# A nanobody against a Eubacteriales cytoplasmic protein

The surface this nanobody covers, on a cytoplasmic protein from Eubacteriales, is a patch of strands bordered by loops. The strands offer leucine and tyrosine side chains, while the loops mix hydrophobic groups with charges and accessible backbone. All structures and changes in binding described here are computed predictions, not experimental observations.

Target sequence: MKIKDLLPIGSIVRLQNGQKRLMITGVLQSKEDELDKQYDYLGILYPEGHIGGDFQYLFNHEDIDEIVFRGYEDQERQVFLNKLVGLYHQ

Starting nanobody: QVQLQESGGGLVQAGGSLRLSCAVSGITDGIDIFYWYRQAPGKQRELVAIIAKKGKTLYADSAKGRFTISRDNTKNTVYLQMDNLKPEDTAVYYCNAAYDLREYWGQGTQVTVSS

The two are predicted to dock like this:
Amino acid sequence: MKIKDLLPIGSIVRLQNGQKRLMITGVLQSKEDELDKQYDYLGILYPEGHIGGDFQYLFNHEDIDEIVFRGYEDQERQVFLNKLVGLYHQ
Amino acid sequence: QVQLQESGGGLVQAGGSLRLSCAVSGITDGIDIFYWYRQAPGKQRELVAIIAKKGKTLYADSAKGRFTISRDNTKNTVYLQMDNLKPEDTAVYYCNAAYDLREYWGQGTQVTVSS
């Protein structure tokens, strides 16, 4: 997956074989106990958000079945993506 | 296979109490979130209460102070204690559960409150 094609944080998606939606809250994340495995996205349950629990999910772009809402994009975000390209040589 | 089974509905006089239960089978881990919804005749289904795995609760305004949601994680069961019932509480009450990004619904249990 190319970094330029990452969805913005705040995007709302639904995964294959799932009915609950997720809001993307991070990109290029790893589990605390599996730092050598990287996922494209970190998401949290929508609309519940952080409702007293560990409802954060790691997933990849190919796991997405539906993009319900594409999050906010601006020049500040583009600058961040350019930094990621430099770090990951993509 | 995951199944939700509600129980505890019925006919009660205004001012009375009922306790609804919803037992989940087919999942060995705890349910992430339980919900109670209700639907009165001719009305849209409405959220009544939510309880998360670690016990945090949220209530609709219509339920606050009269209804208490609780859960027993060892039995994968959610409860709705309904006190001081009013005729406007008459509805089919539905159990809904979220687990592993999937959503499960019970068949509903009728609650009828007579004046």

Numbering runs sequentially along each chain, with no antibody scheme. At the start, the binder's CDR1 and CDR2 lie mainly against the target stretch from Glu48 to Tyr57. CDR3 follows the target loop from Asn17 to Lys20 and reaches the strand residues Leu15, Leu22 and Tyr57.

## CDR2 against target Phe55

The first step, A52Y in CDR2, is predicted to diminish binding. The alanine's methyl group rests against target Phe55, and there may be too little room there for a phenol ring. The variant cannot be placed reliably, so crowding is only an inference.

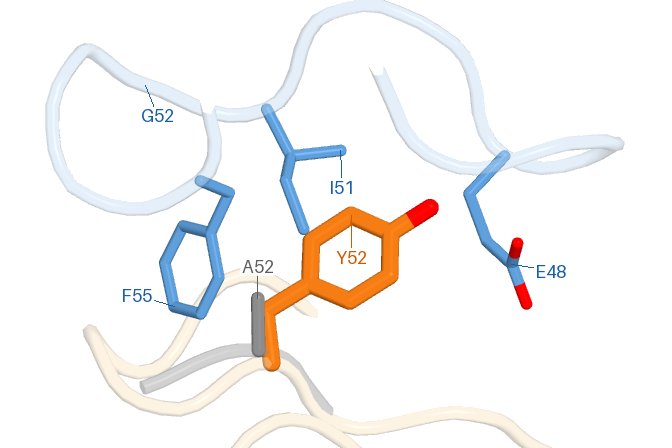
A52Y is shown with the old side chain in gray, the new one in orange, and target Glu48, Ile51, Gly52 and Phe55 in blue. Only one of the repeated predictions is pictured each time, with dashes for its possible hydrogen bonds; only those that persist from model to model count as bonds in the text.

## CDR3 along the target's Asn17 loop

Back on the starting design, L101I underperforms in silico. Binder Leu101 hydrogen bonds through its backbone to the backbone of target Gln19 and Lys20, while its side chain nestles among Leu15, Leu22 and Tyr57. Isoleucine has the same volume but branches closer to the main chain, which may spoil that fit, although its own contacts are uncertain.

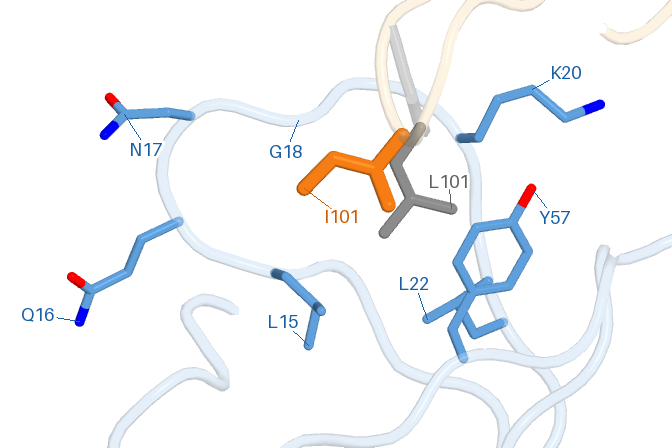
L101I is shown among target Leu15, Lys20, Leu22 and Tyr57.

With L101Y, the nanobody is predicted to bind more weakly. Tyrosine brings a long, flat ring and a hydroxyl to the largely hydrophobic spot that leucine occupies. No dependable structure emerges, so either shape or polarity could be responsible.

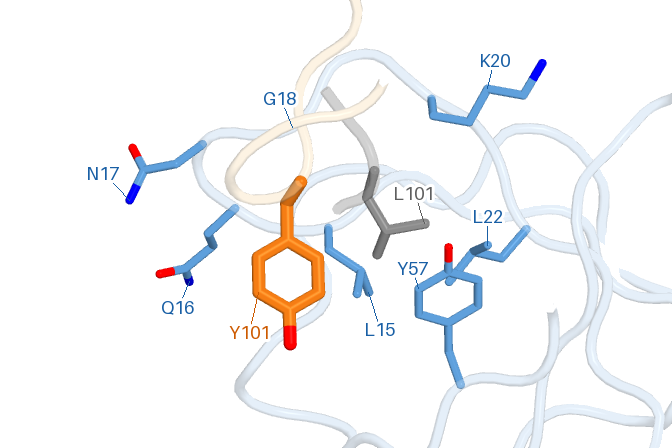
L101Y is shown with target Leu15, Asn17, Leu22 and Tyr57.

One residue along, R102N makes the modelled interaction weaker. Binder Arg102 donates a hydrogen bond to the backbone of target Asn17. Asparagine is also a donor, but may be too short to span the gap; where it ends up is unclear.

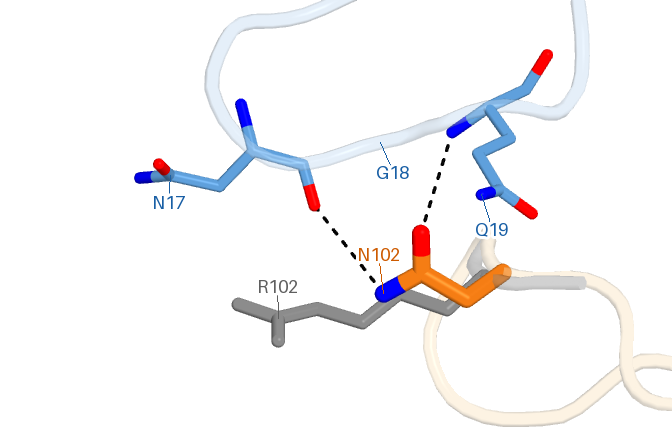
R102N appears beside target Asn17, Gly18 and Gln19.

The substitution L101F is predicted to bind worse than the starting design, and it too lacks a trustworthy placement. Phenylalanine has no hydroxyl, so polarity alone is unlikely to explain the tyrosine result. Taken with isoleucine, the aromatics suggest that the site by target Leu22 and Tyr57 selects for leucine's particular shape.

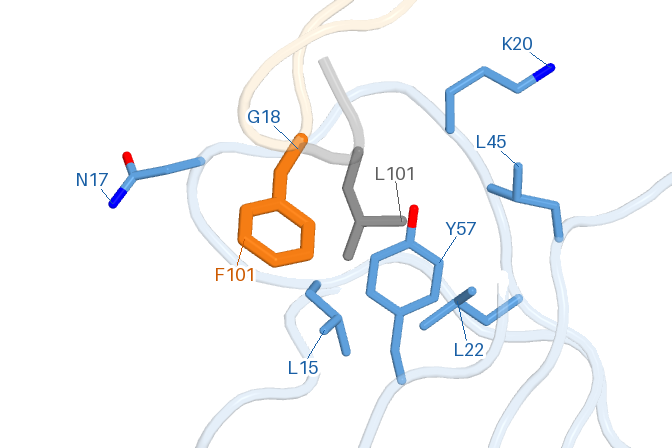
The L101F variant is laid onto the earlier design's pose, near target Leu15, Leu22, Leu45 and Tyr57.

R102H is predicted to diminish binding. The arginine's bond to the target Asn17 backbone is again at stake, and the histidine's position is unresolved. Like asparagine, histidine is shorter and mostly neutral, so reach, positive charge or both may matter here.

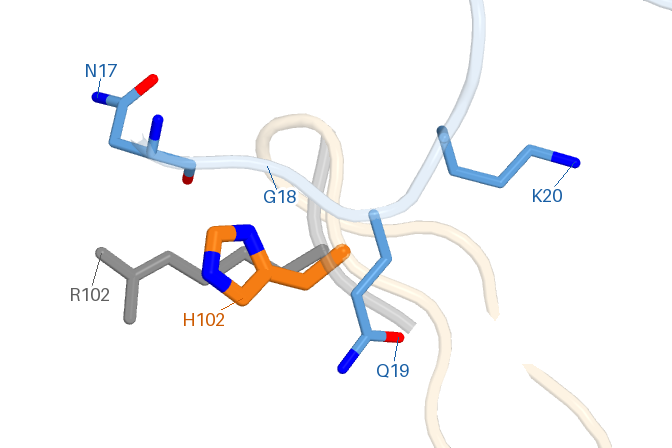
R102H is drawn alongside the target loop from Asn17 to Lys20.

## CDR1 and CDR2 over the target's Glu48 to Phe55 loop

In CDR1, the I33W variant is predicted to bind more weakly. Binder Ile33 fits against target Glu48 and Phe55. An indole is much broader and plausibly cannot use the same space, though the modelled complex is too uncertain to show a clash.

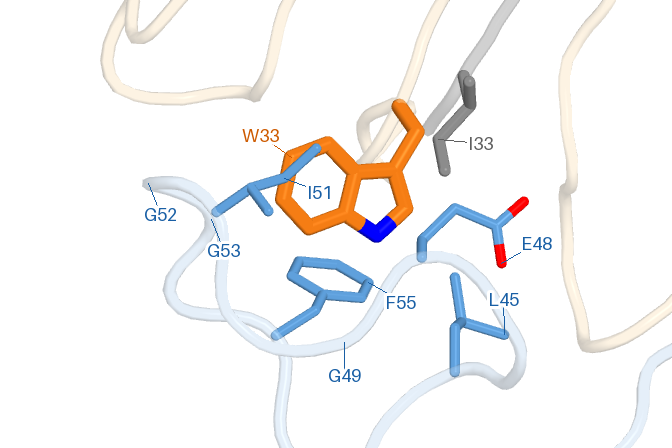
I33W is shown with target Leu45, Glu48, Ile51 and Phe55.

K53W, in CDR2, leaves predicted binding about the same. The lysine only grazes target Phe55, whereas tryptophan lies against it. Binder Ile33, Ala52 and Lys54 also gain packing with target Ile51, Gly52 and Asp54, respectively, but binder Tyr35 loses its hydrogen bond to target Lys20. These changes may offset one another, and the substitution is not kept.

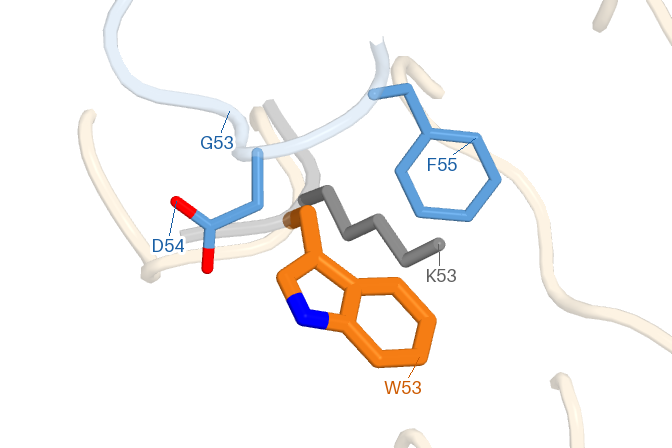
K53W is shown by target Gly53, Asp54 and Phe55, with the old binder laid onto the new pose.

The modelled interaction gets weaker with L58Y, at the far end of CDR2. Binder Leu58 makes an aliphatic contact with target Ile51. A rigid, more polar ring may suit that spot less well, but there is no reliable geometry to confirm it.

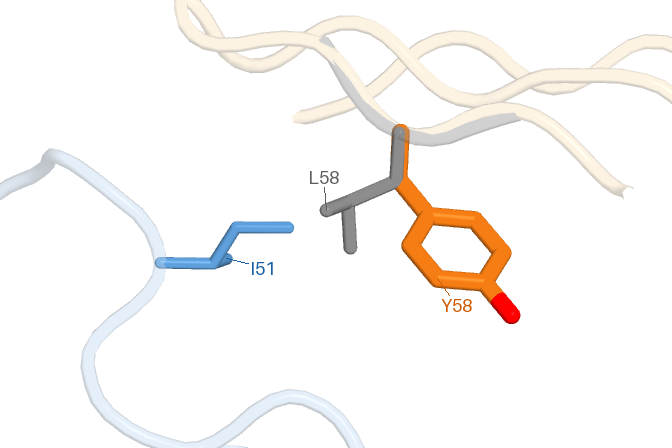
The L58Y variant is laid onto the earlier design's pose beside target Ile51.

Y35W, in CDR1, underperforms in silico. Binder Tyr35 hydrogen bonds to target Lys20 and Glu48 and also leans on the glutamate. A hydroxyl can both donate and accept, which suits such a pair of opposite charges. Tryptophan is bulkier and its ring nitrogen only donates, a likely disadvantage, though its contacts cannot be assigned.

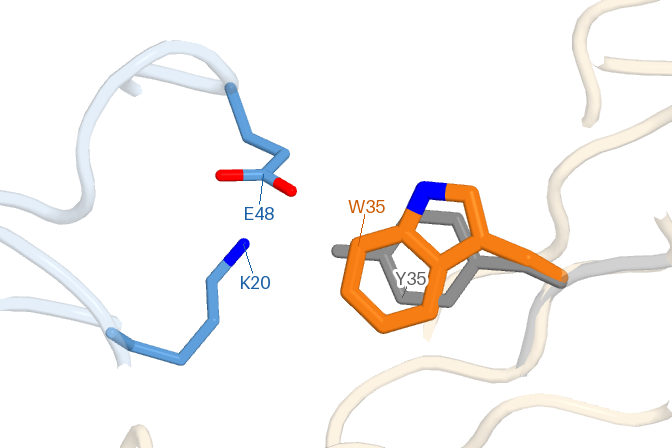
The Y35W variant is laid onto the earlier design's pose, with target Lys20 and Glu48.

I50Y, in CDR2, is predicted to boost binding and gives the best design so far. The isoleucine touches target Ile51, while the tyrosine lies against Glu48, where a ring with a polar tip may be well suited.

The surroundings adjust too. Binder Ile33 picks up target Ile51, and binder Glu103 settles against target Gln19 and Lys20. Binder Lys56 and Leu58 lose touch with target Gly52 and Ile51, respectively. The benefit may therefore come partly from a reseating of the interface.

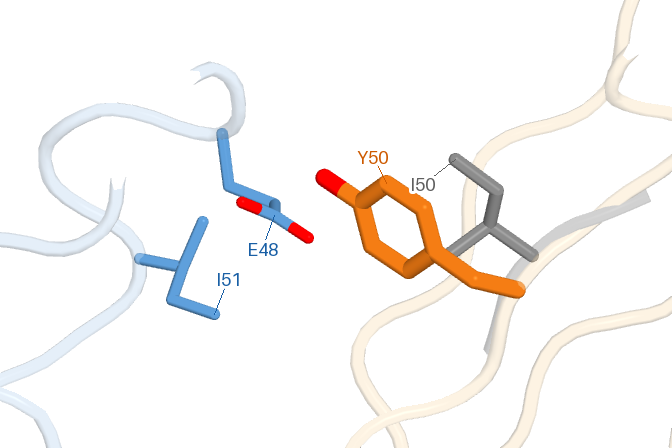
I50Y is shown with target Glu48 and Ile51.

## CDR3 around target Lys20

With Tyr50 carried forward, E103Y makes no appreciable difference to predicted binding. Tyrosine preserves the glutamate's backbone hydrogen bond to target Gln19 and its packing with Gln19 and Lys20, and adds a hydrogen bond to Lys20. It also removes a negative charge beside that lysine.

Elsewhere, binder Ala52 shifts from target Phe55 to Ile51, binder Lys53 gains contact with Phe55 as Ile33 loses it, and binder Tyr35 stops packing against target Glu48. This looks like an even trade, and Glu103 stays.

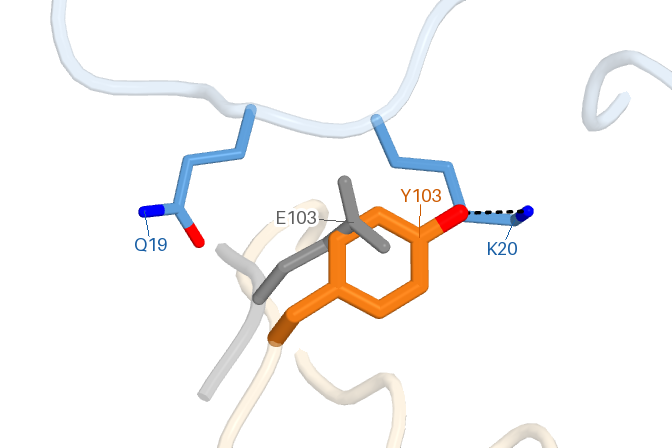
E103Y appears next to target Gln19 and Lys20.

The A98L variant outperforms the best design so far in silico and takes its place. Alanine reaches only target Lys20; leucine keeps that contact and extends to the strand residue Leu45. Covering this extra hydrophobic surface probably outweighs the loss of contact between binder Ile33 and target Ile51, and between binder Leu101 and target Leu15.

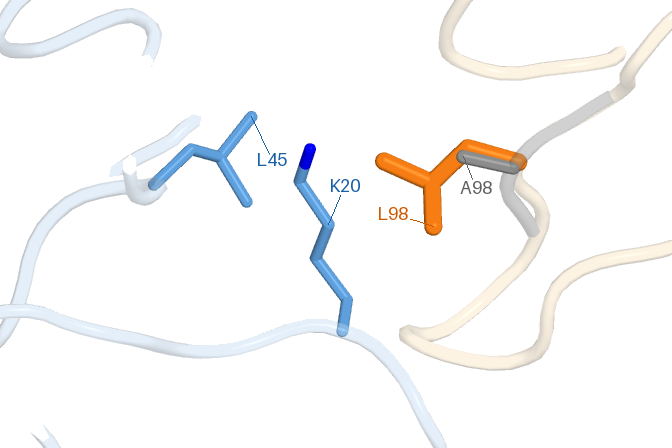
A98L is drawn with target Lys20 and Leu45.

## The side chains flanking target Phe55

On the design carrying Tyr50 and Leu98, I33R is predicted to diminish binding sharply. Binder Ile33 now has target Phe55 as its packing partner. Arginine replaces a compact hydrocarbon with a long, charged chain, probably a poor match for this spot, and no credible bound arrangement is found.

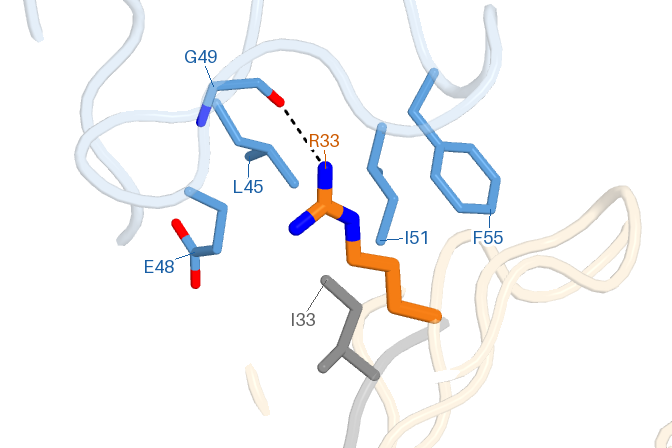
I33R is shown among target Leu45, Glu48, Ile51 and Phe55.

With I33T, the nanobody is predicted to bind far worse. Threonine retains isoleucine's branching but is shorter and polar, so it presumably covers target Phe55 poorly, although its placement is doubtful. Together with tryptophan and arginine, it suggests that this position needs both moderate size and hydrophobicity.

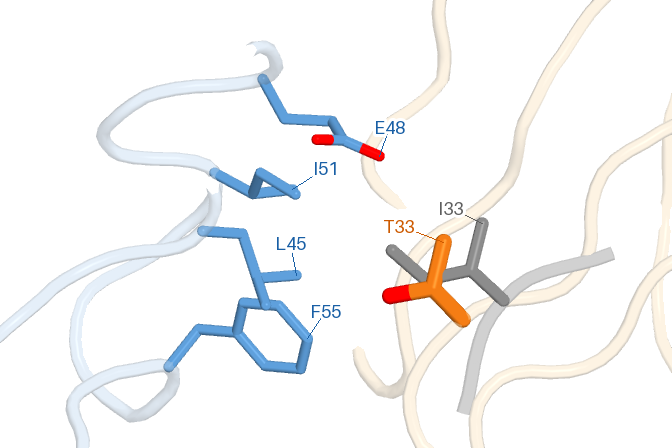
I33T is shown with target Leu45, Glu48, Ile51 and Phe55.

A52Y, now tried alongside Tyr50 and Leu98, makes the modelled interaction weaker. This time the tyrosine can be located: it gives up the alanine's contact with target Phe55 and lies against Ile51, which binder Lys56 no longer touches. The ring seems to displace existing packing, consistent with a preference for a small residue in both backgrounds.

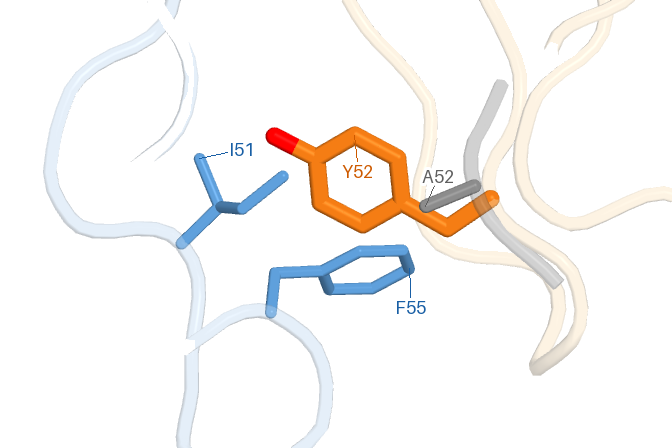
A52Y is drawn beside target Ile51 and Phe55.

## The interface as a whole

The best design overall carries I50Y and A98L. It is predicted to bind far better than the starting nanobody, with moderate confidence in the modelled interface.

Final sequence: QVQLQESGGGLVQAGGSLRLSCAVSGITDGIDIFYWYRQAPGKQRELVAYIAKKGKTLYADSAKGRFTISRDNTKNTVYLQMDNLKPEDTAVYYCNALYDLREYWGQGTQVTVSS

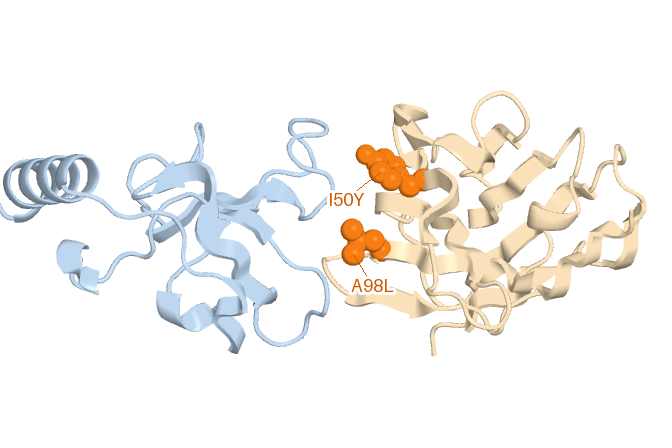
The whole final complex is shown with the target in pale blue, the binder in pale orange, and side chains that differ from the start as orange spheres.

In CDR3, the predictions favor a leucine at 98 that spans target Lys20 and Leu45, and a leucine at 101 that meets Leu22 and Tyr57 while its backbone pairs with Gln19 and Lys20. Around target Glu48 they favor tyrosines at binder positions 35 and 50, the former also hydrogen bonding to Lys20. Target Phe55 is best served by a compact hydrophobe at 33 and a small residue at 52. Binder Asp32 against Phe55, Lys56 against Ile51 and the salt bridge from Lys54 to target Asp54 also belong to the interface, but none is tested by substitution.

The predictions argue against polar, charged or very bulky residues at binder position 33, isoleucine, phenylalanine or tyrosine at 101, tryptophan at 35, and tyrosine at 52 or 58. Arginine is preferred to asparagine or histidine at 102, although its bond to target Asn17 is absent from the final model. Positions 53 and 103 each tolerate the aromatic tried without a predicted gain, so a new contact is best judged together with what it costs elsewhere.